# Nanobody mutations against a phage tail assembly protein

The target is a phage tail assembly protein from Eubacteriales.

Target sequence: MQKIKINGKEYNISFNFGVIKRVTKECNCTTPEMIAKLSEGDLDIISSVLYHGIKPNHPDFEQKEVDALSLVELFASFNTIGQLMNNSMPKADTSKKTPKKKK

Starting nanobody, numbered sequentially along the chain: DVQLVESGGGLVQAGGSLRLSCAASGFTVRINIIYWGRQAPGKGREWVSGITGKEGNTAYASSVKGRFTISRDNAKNTLYLQMNNLKPEDTALYYCARFGPRNGRKGDYWGQGTQVTVSS

In silico complex, binder last:
């Protein structure tokens, strides 16, 4: 579980199977399509991930909190969102890069 | 595969200008969120400016707003940062990065960076 700041408040955010299920249903897309749209910076997908990722940990959290997010705050959150996605993959390889020899 | 190569850094006097370039390969800059960050000596990484994917909306850190301009040339698959009225506190290693999940490939984080040094 990671922390994210929205409108000056700190929230706990998760990216688990339940979040993926709700986001993919909301976008009417497959999981690979959701991942692709998220990587492309689709704002509707980012909004859906933020809402569904926070709501279970904070029952009073509302969509209007996400809608009020500035682009500056969004960009500041990108590392956290990326880490959440990486941590939700099979743990054997996603968080542990073998040091790759590079010329 | 994904690769980001920064260029255009150098030594410049305060008040001067530089234009940084970030040549991208392995993905399309037009449809991806791409941003510039910087790291000054002894400090953590700071987000500087970003541009959203298809929409092309831009945003800037307050420390550079009004002085820096992000742009992209989709035909050349390249991101730019025009830096005007440079100050000594802008001295840093500047990186471009793509938003998204990391699949262990090189270039998913930051490029090697390009050094900008602003003398007083």
């Amino acid at each position: 579980m990671q922390k994210i700041k929205i409108n000056g408040k700190e929230y706990n955010i998760s990216f688990n199977f339940g979040v993926i299920k709700r986001v993919t249903k909301e976008c009417n897309c497959t999981t690979p399509e959701m991942i692709a749209k998220l990587s492309e910076g689709d704002l509707d997908i980012i909004s859906s991930v933020l809402y569904h990722g926070i709501k279970p940990n904070h029952p009073d959290f509302e969509q209007k909190e996400v809608d009020a997010l500035s682009l500056v705050e969004l960009f500041a959150s990108f590392n956290t969102i990326g880490q959440l996605m990486n941590n939700s993959m099979p743990k054997a390889d996603t968080s542990k890069k073998t040091p790759k020899k590079k010329k | 595969d994904v690769q980001l190569v920064e260029s255009g850094g150098g030594l410049v006097q305060a008040g001067g200008s530089l234009r940084l370039s970030c040549a991208a390969s392995g993905f399309t800059v037009r449809i991806n969120i791409i941003y510039w960050g910087r790291q000054a000596p002894g400090k953590g990484r700071e987000w500087v400016s970003g541009i959203t994917g298809k929409e092309g909306n831009t945003a800037y850190a307050s420390s550079v707003k009004g002085r820096f301009t992000i742009s992209r040339d989709n035909a050349k698959n390249t991101l730019y940062l025009q830096m005007n009225n440079l100050k000594p506190e802008d001295t840093a290693l500047y990186y471009c990065a793509r938003f998204g999940p990391r699949n262990g490939r090189k270039g998913d984080y930051w490029g090697q960076g390009t050094q900008v040094t602003v003398s007083s």

All structures and binding effects here are model predictions, and experiments might show something different.

## N32->S/K106->W

Problem: The starting nanobody is the first template, the best design so far. What does N32->S in CDR1 do together with K106->W in CDR3?

Solution: The design ranks far higher and becomes the template. Binder K106 has no stable contact, whereas W106, in a shifted pose, lies against target L38, S39, G82 and M85 and makes a backbone hydrogen bond to N86. Binder position 32 only grazes the target either way. Covering a largely nonpolar patch with an indole plausibly drives the gain, though the mutations are not tested separately.

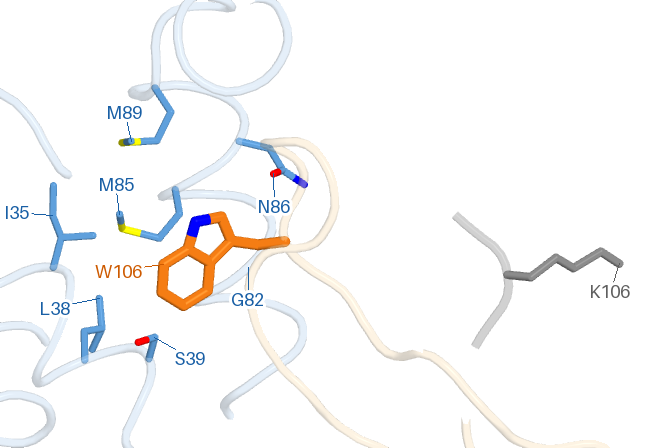
K106->W near target L38, S39, G82, M85 and N86, with the old binder laid onto the new pose, the old side chain gray, the new one orange and target residues blue. These views use one predicted model apiece and draw its polar contacts as dashes; a bond that most other predictions lack is treated as absent in the text.

## G50->V

Problem: How does G50->V, which adds a branched side chain in CDR2, compare with the template?

Solution: It scores below the template and is dropped. Glycine scarcely reaches target F75, while valine rests on it, but binder A59 loses F75 and binder I33 loses target E40. The added bulk seems to make its contact at its neighbors' expense.

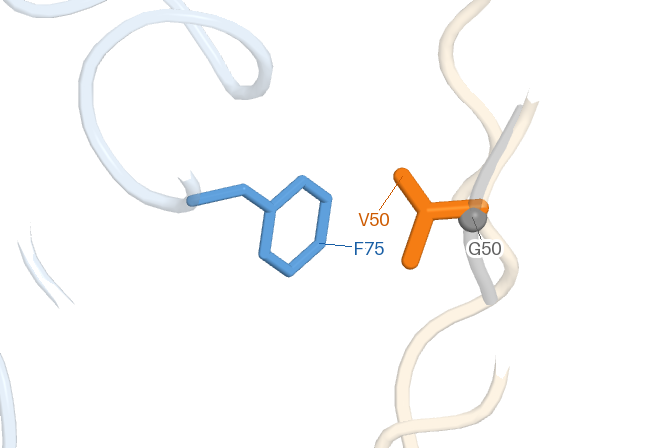
G50->V beside target F75.

## I31->S/I34->M

Problem: What follows from replacing two CDR1 isoleucines through I31->S/I34->M?

Solution: Predicted affinity increases, and both mutations enter the template. Binder position 31 still touches target E40, and binder position 34 stays marginal to target F75. The visible change is next door, where binder Y35 settles against target F75 and F78. A subtle adjustment of the loop may be responsible, with neither mutation separately credited.

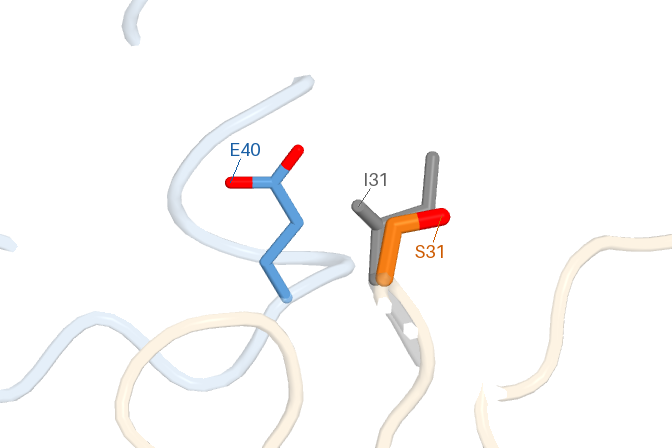
I31->S beside target E40.

## S32->T/A59->F

Problem: How does the design fare with S32->T in CDR1 and A59->F in CDR2?

Solution: It ranks far lower, so the template stands. Binder T32 gains a hydrogen bond to the backbone of target S39, and binder F59 trades target V72 for L74 while keeping L71 and F75. The pose shifts, taking binder Y35 off target F78 and binder T52 off target F75. The phenyl ring may be too large here, although the threonine could also contribute.

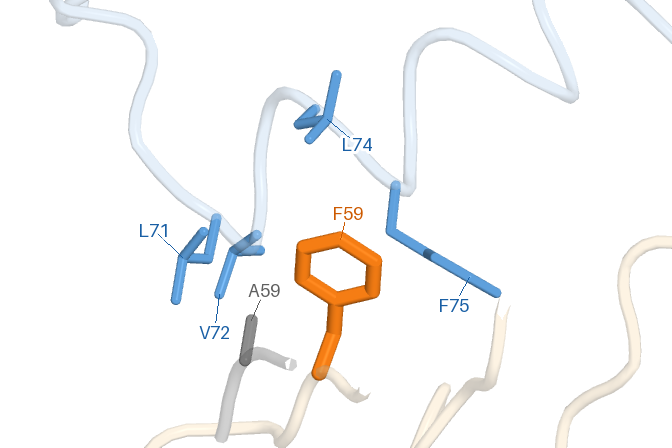
A59->F among target L71, V72, L74 and F75.

## K54->T/F99->D

Problem: What is the effect of K54->T in CDR2 combined with F99->D in CDR3?

Solution: The pair is predicted to weaken binding greatly and is not kept. Binder T54 replaces the lysine's salt bridge to target E40 with a hydrogen bond. Binder F99 sits on target F78 and G82, but D99 hardly engages the surface, and binder Y35 loses target F75 and F78. Putting a carboxylate beside a nonpolar patch is a likely cost, mixed here with the change at position 54.

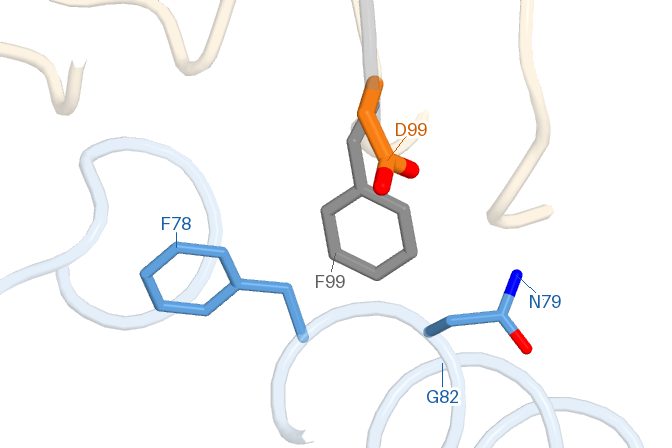
F99->D near target F78, N79 and G82.

## I33->T

Problem: What happens when I33->T puts a smaller, polar side chain in CDR1?

Solution: Predicted affinity decreases sharply, and the template keeps isoleucine. Binder I33 spans target S39, E40, G41, F75 and F78. Threonine still meets both rings and hydrogen bonds to the backbone of target E40 and G41, but binder G53 loses its backbone bond to E40. The new polar contacts apparently cannot repay that loss and the reduced nonpolar bulk.

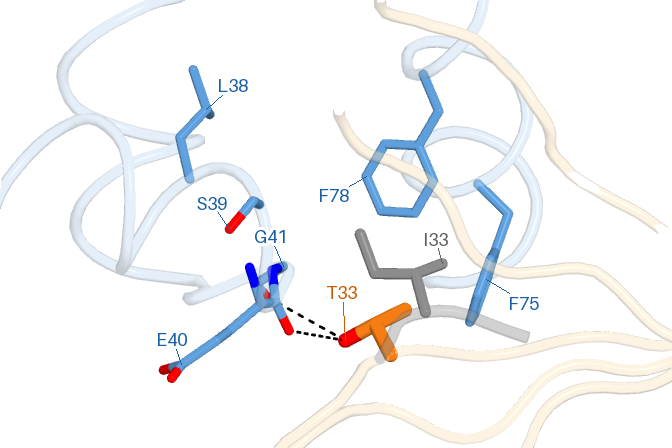
I33->T among target S39, E40, G41, F75 and F78.

## A59->L

Problem: Where does A59->L, a longer aliphatic side chain in CDR2, place the design?

Solution: It ranks about level with the template, which retains alanine. Leucine touches the same target residues, L71, V72 and F75. Elsewhere binder T52 gains target F78, while binder I33 loses target F75 and binder Y35 loses F78. There seems to be room for leucine, with no net reward.

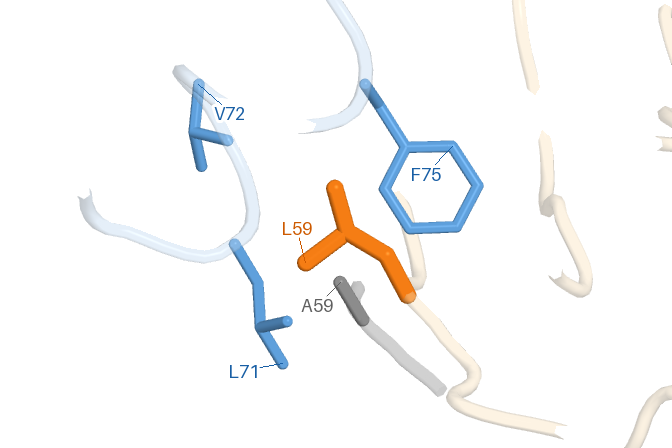
A59->L beside target L71, V72 and F75.

## I33->K/T58->H

Problem: What comes of I33->K in CDR1 with T58->H in CDR2?

Solution: The design scores far below the template and is set aside. No reliable pose emerges, so the new contacts cannot be described. In the template, binder T58 only brushes target L71, while binder I33 nestles against target F75 and F78. A charge at that nonpolar site is the likelier cause, by inference only.

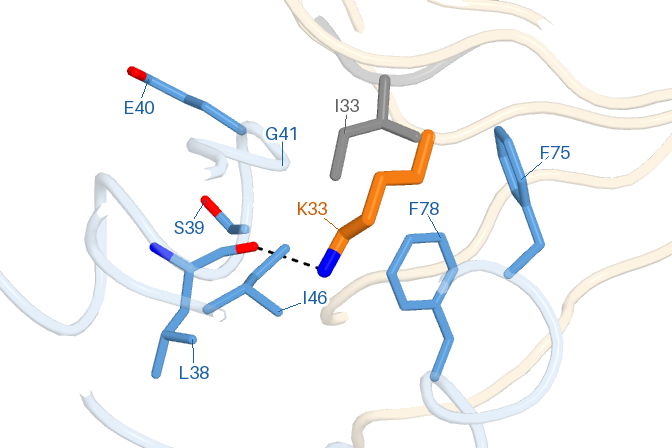
I33->K with target S39, E40, G41, F75 and F78.

## R105->S/W106->I

Problem: How do the adjacent CDR3 mutations R105->S/W106->I affect the design?

Solution: They are computed to be strongly unfavorable, leaving the template unchanged. Binder S105 largely gives up the arginine's contact with target N86. In a shifted pose, binder I106 keeps target G82, M85 and the backbone bond to N86, and reaches I35, but loses L38 and S39. Isoleucine probably cannot span the patch as a flat indole does, though the serine may share the blame.

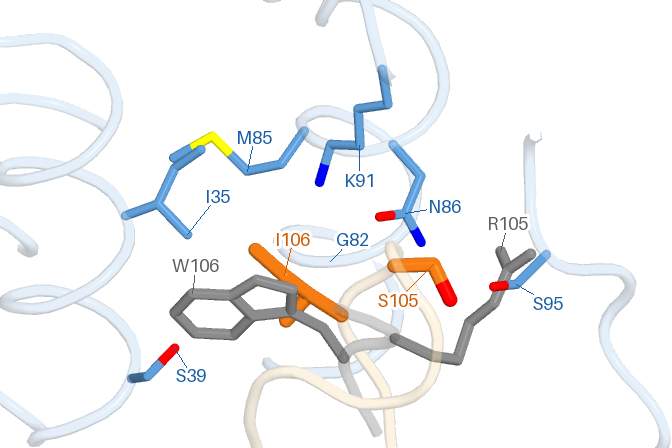
R105->S/W106->I near target I35, S39, G82, M85 and N86.

## S32->N/G104->T

Problem: What results from S32->N, restoring the starting CDR1 residue, alongside G104->T in CDR3?

Solution: The design ranks lower, and neither mutation is carried forward. Binder N32 stays at the margin, and binder T104 meets target A92 where glycine only skims target N86. Meanwhile binder S31 loses target E40 and binder Y35 loses target F78. These contacts do not reveal which mutation is responsible.

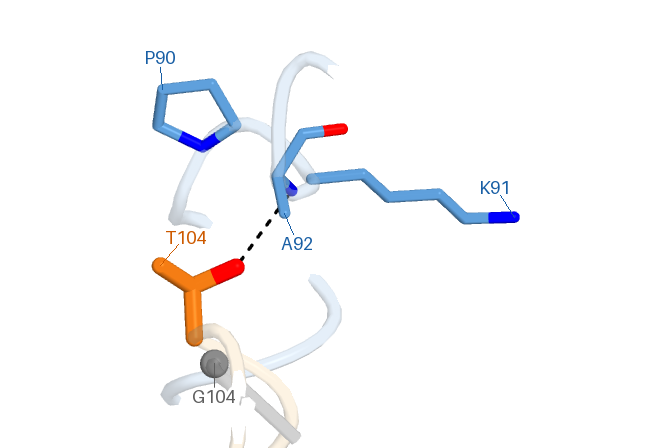
G104->T near target P90, K91 and A92.

## M34->L/R105->Y

Problem: How does M34->L in CDR1, paired with R105->Y in CDR3, compare?

Solution: Predicted affinity is about unchanged, and the template stays. Binder L34, like methionine, hardly reaches target F75. Binder Y105 keeps target N86 and adds K97, while binder Y35 loses target F78. The changes may be minor or may offset each other.

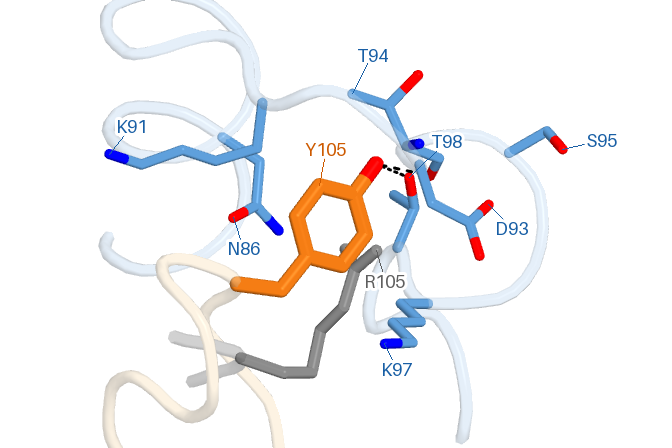
R105->Y near target N86 and K97.

## W106->Y

Problem: What does W106->Y, exchanging one aromatic side chain for another in CDR3, do?

Solution: It is predicted to weaken binding, so tryptophan remains. Tyrosine preserves the contacts with target G82 and M85 and the backbone bond to N86. It hydrogen bonds to target S39, but no longer lies across L38 and S39. This single mutation suggests that the breadth of the indole matters more than an added hydrogen bond.

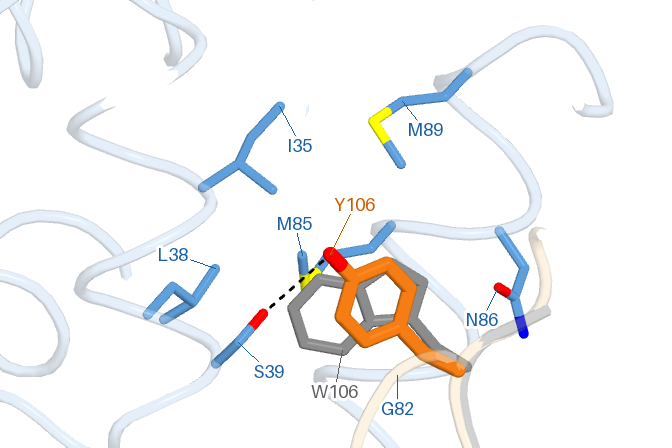
W106->Y among target L38, S39, G82, M85 and N86.

## R105->Y

Problem: What does the CDR3 mutation R105->Y do on its own?

Solution: The design scores about the same as the template, which keeps arginine. Either side chain leans on target N86, suggesting that this contact does not need a positive charge.

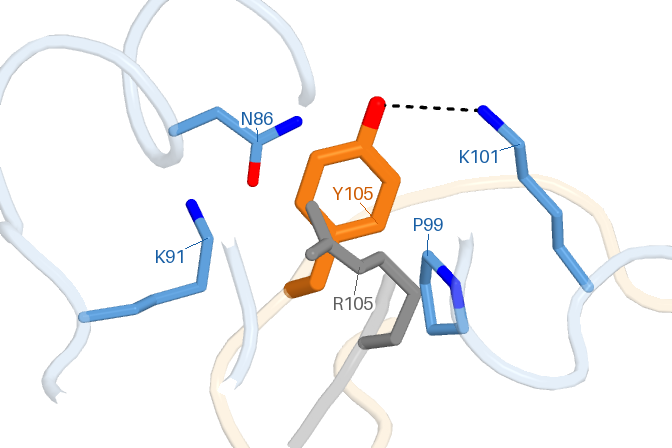
R105->Y near target N86 and K91.

## K54->Y

Problem: How does the design respond when K54->Y exchanges a CDR2 charge for an aromatic ring?

Solution: It scores above the template and takes its place. Binder K54 both rests on target E40 and forms a salt bridge with it, whereas tyrosine keeps only the packing. Binder T52 gains target G41, although binder S31 loses target E40 and binder I33 loses target F75. Exposed salt bridges often contribute little because water competes for both charges, and the ring may seat CDR2 better on this target loop.

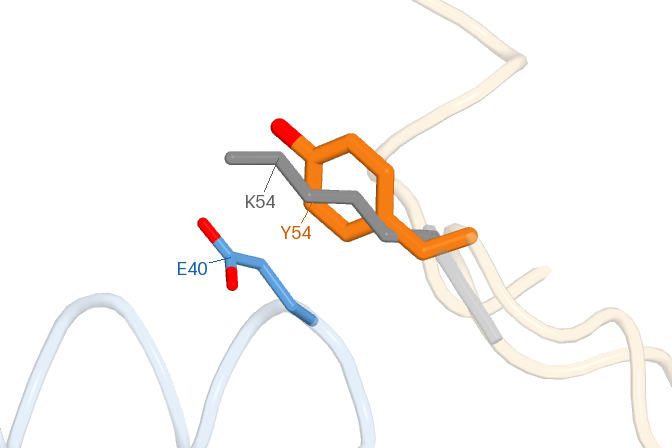
K54->Y beside target E40.

## S31->L/N57->S

Problem: What is the outcome of S31->L in CDR1 with N57->S in CDR2?

Solution: The pair is computed to be unfavorable and is dropped. Binder L31 remains as peripheral as serine. Binder N57 rests on target L71, which the shorter S57 scarcely reaches, and binder T52 and Y54 lose target G41 and E40, respectively. A loosened CDR2 may explain the result, though neither mutation is isolated.

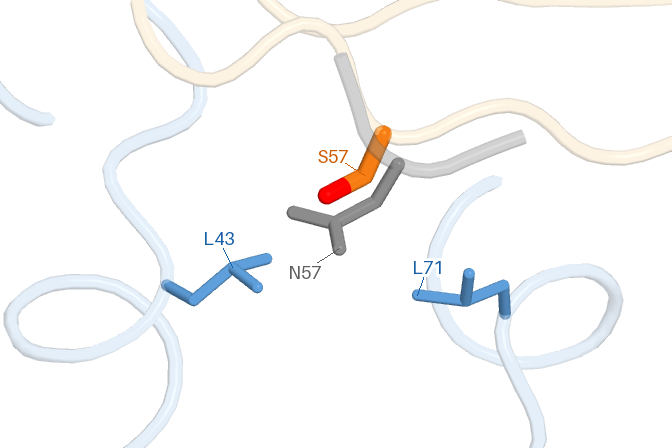
N57->S near target L43 and L71.

## G50->H

Problem: What happens when G50->H introduces an imidazole ring in CDR2?

Solution: The design ranks far lower, and glycine stays. Glycine lies just within reach of target F75, but histidine finds no lasting contact. The pose shifts, with binder T52 losing target F75 and binder A59 losing target V72. Together with the valine result, this suggests that a bulky side chain here disturbs the surrounding fit.

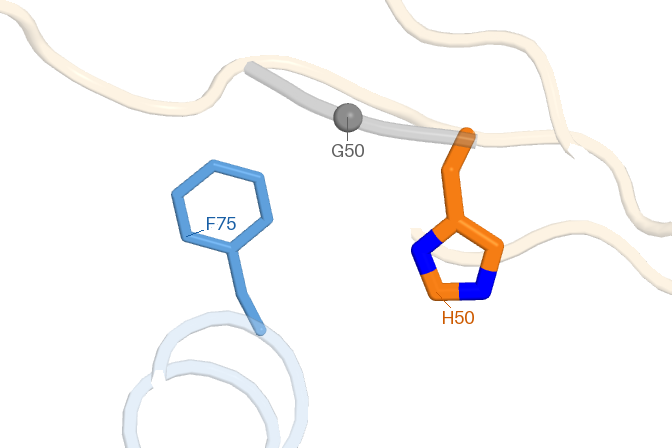
G50->H with target F75.

## F99->L/R105->W

Problem: How does CDR3 fare with F99->L/R105->W?

Solution: Predicted affinity decreases steeply, so the template holds. Binder L99 keeps target F78 but loses G82. Binder W105 extends beyond target N86 to I35, M85 and M89, and adds a backbone bond to N86. The pose shifts, and the richer contacts do not explain the decline. Losing the ring at binder position 99 is one possible cause.

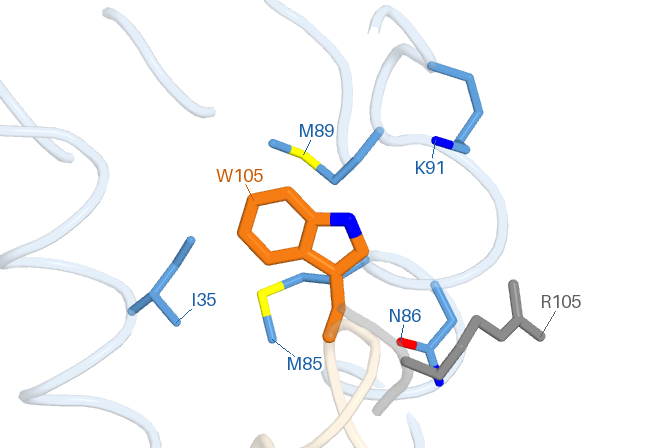
R105->W among target I35, M85, N86 and M89.

## G53->W

Problem: What does G53->W, going from the smallest residue to the largest, do in CDR2?

Solution: It is predicted to weaken binding greatly and is not adopted. The backbone hydrogen bond with target E40 survives, and the indole lies against E40, but binder Y54 loses its own contact there. Tryptophan may displace its neighbor or strain a turn that suits glycine.

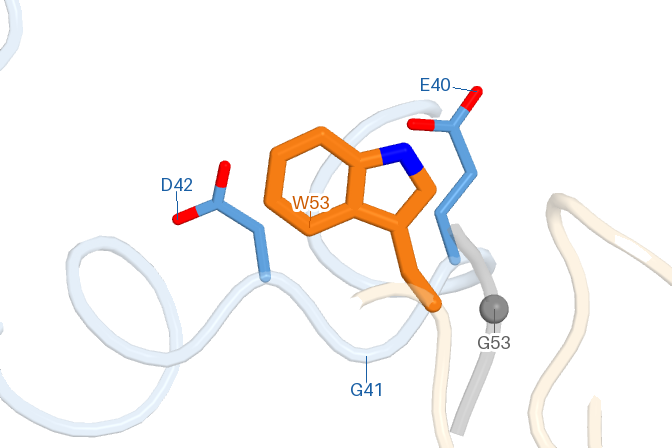
G53->W beside target E40, G41 and D42.

## F99->V

Problem: Where does F99->V, a smaller nonpolar residue in CDR3, leave the design?

Solution: It scores below the template, which keeps phenylalanine. Binder F99 covers target F78 and G82, whereas valine only grazes target S39 and F78. The pose shifts, and binder I33 regains target F75. Nonpolar character alone seems insufficient without the ring's reach.

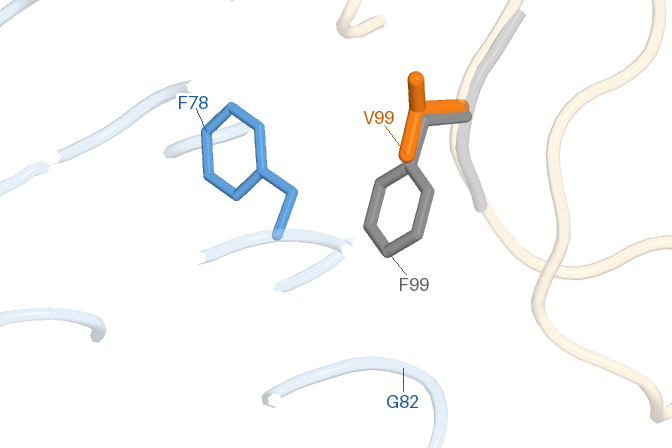
F99->V near target F78 and G82.

## The final design

The best design overall carries I31->S/N32->S/I34->M/K54->Y/K106->W. It ranks far higher than the starting nanobody, and its interface is predicted with confidence.

Final sequence: DVQLVESGGGLVQAGGSLRLSCAASGFTVRSSIMYWGRQAPGKGREWVSGITGYEGNTAYASSVKGRFTISRDNAKNTLYLQMNNLKPEDTALYYCARFGPRNGRWGDYWGQGTQVTVSS

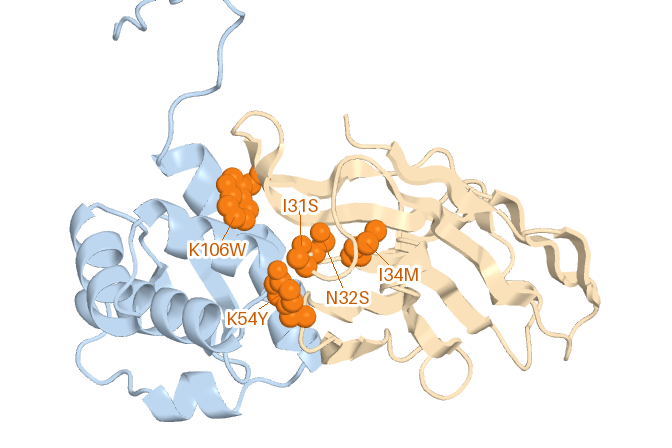
The final complex, with the target pale blue, the binder pale orange and side chains that differ from the start as orange spheres.

## What this target wants from a binder

The predictions favor nonpolar side chains of fitting size on the target's helices. Binder position 106 does best with tryptophan across target L38, S39, G82 and M85, and binder position 99 with phenylalanine on target F78 and G82. Binder I33 links target F78 to the S39 to G41 stretch, and designs that make it polar or charged rank far lower.

At the target's E40 and G41, the favored binder arrangement is T52, a backbone hydrogen bond from G53, and tyrosine over lysine at position 54. Around target L71, V72 and F75, binder W47, N57 and A59 complete the interface. Leucine is tolerated at binder position 59, as is tyrosine at 105.

The predictions argue against adding bulk at binder G50 or G53 and against shrinking the rings at binder positions 99 and 106. They also give little reason to chase extra hydrogen bonds or contacts, since several designs gain these while losing existing packing and rank lower.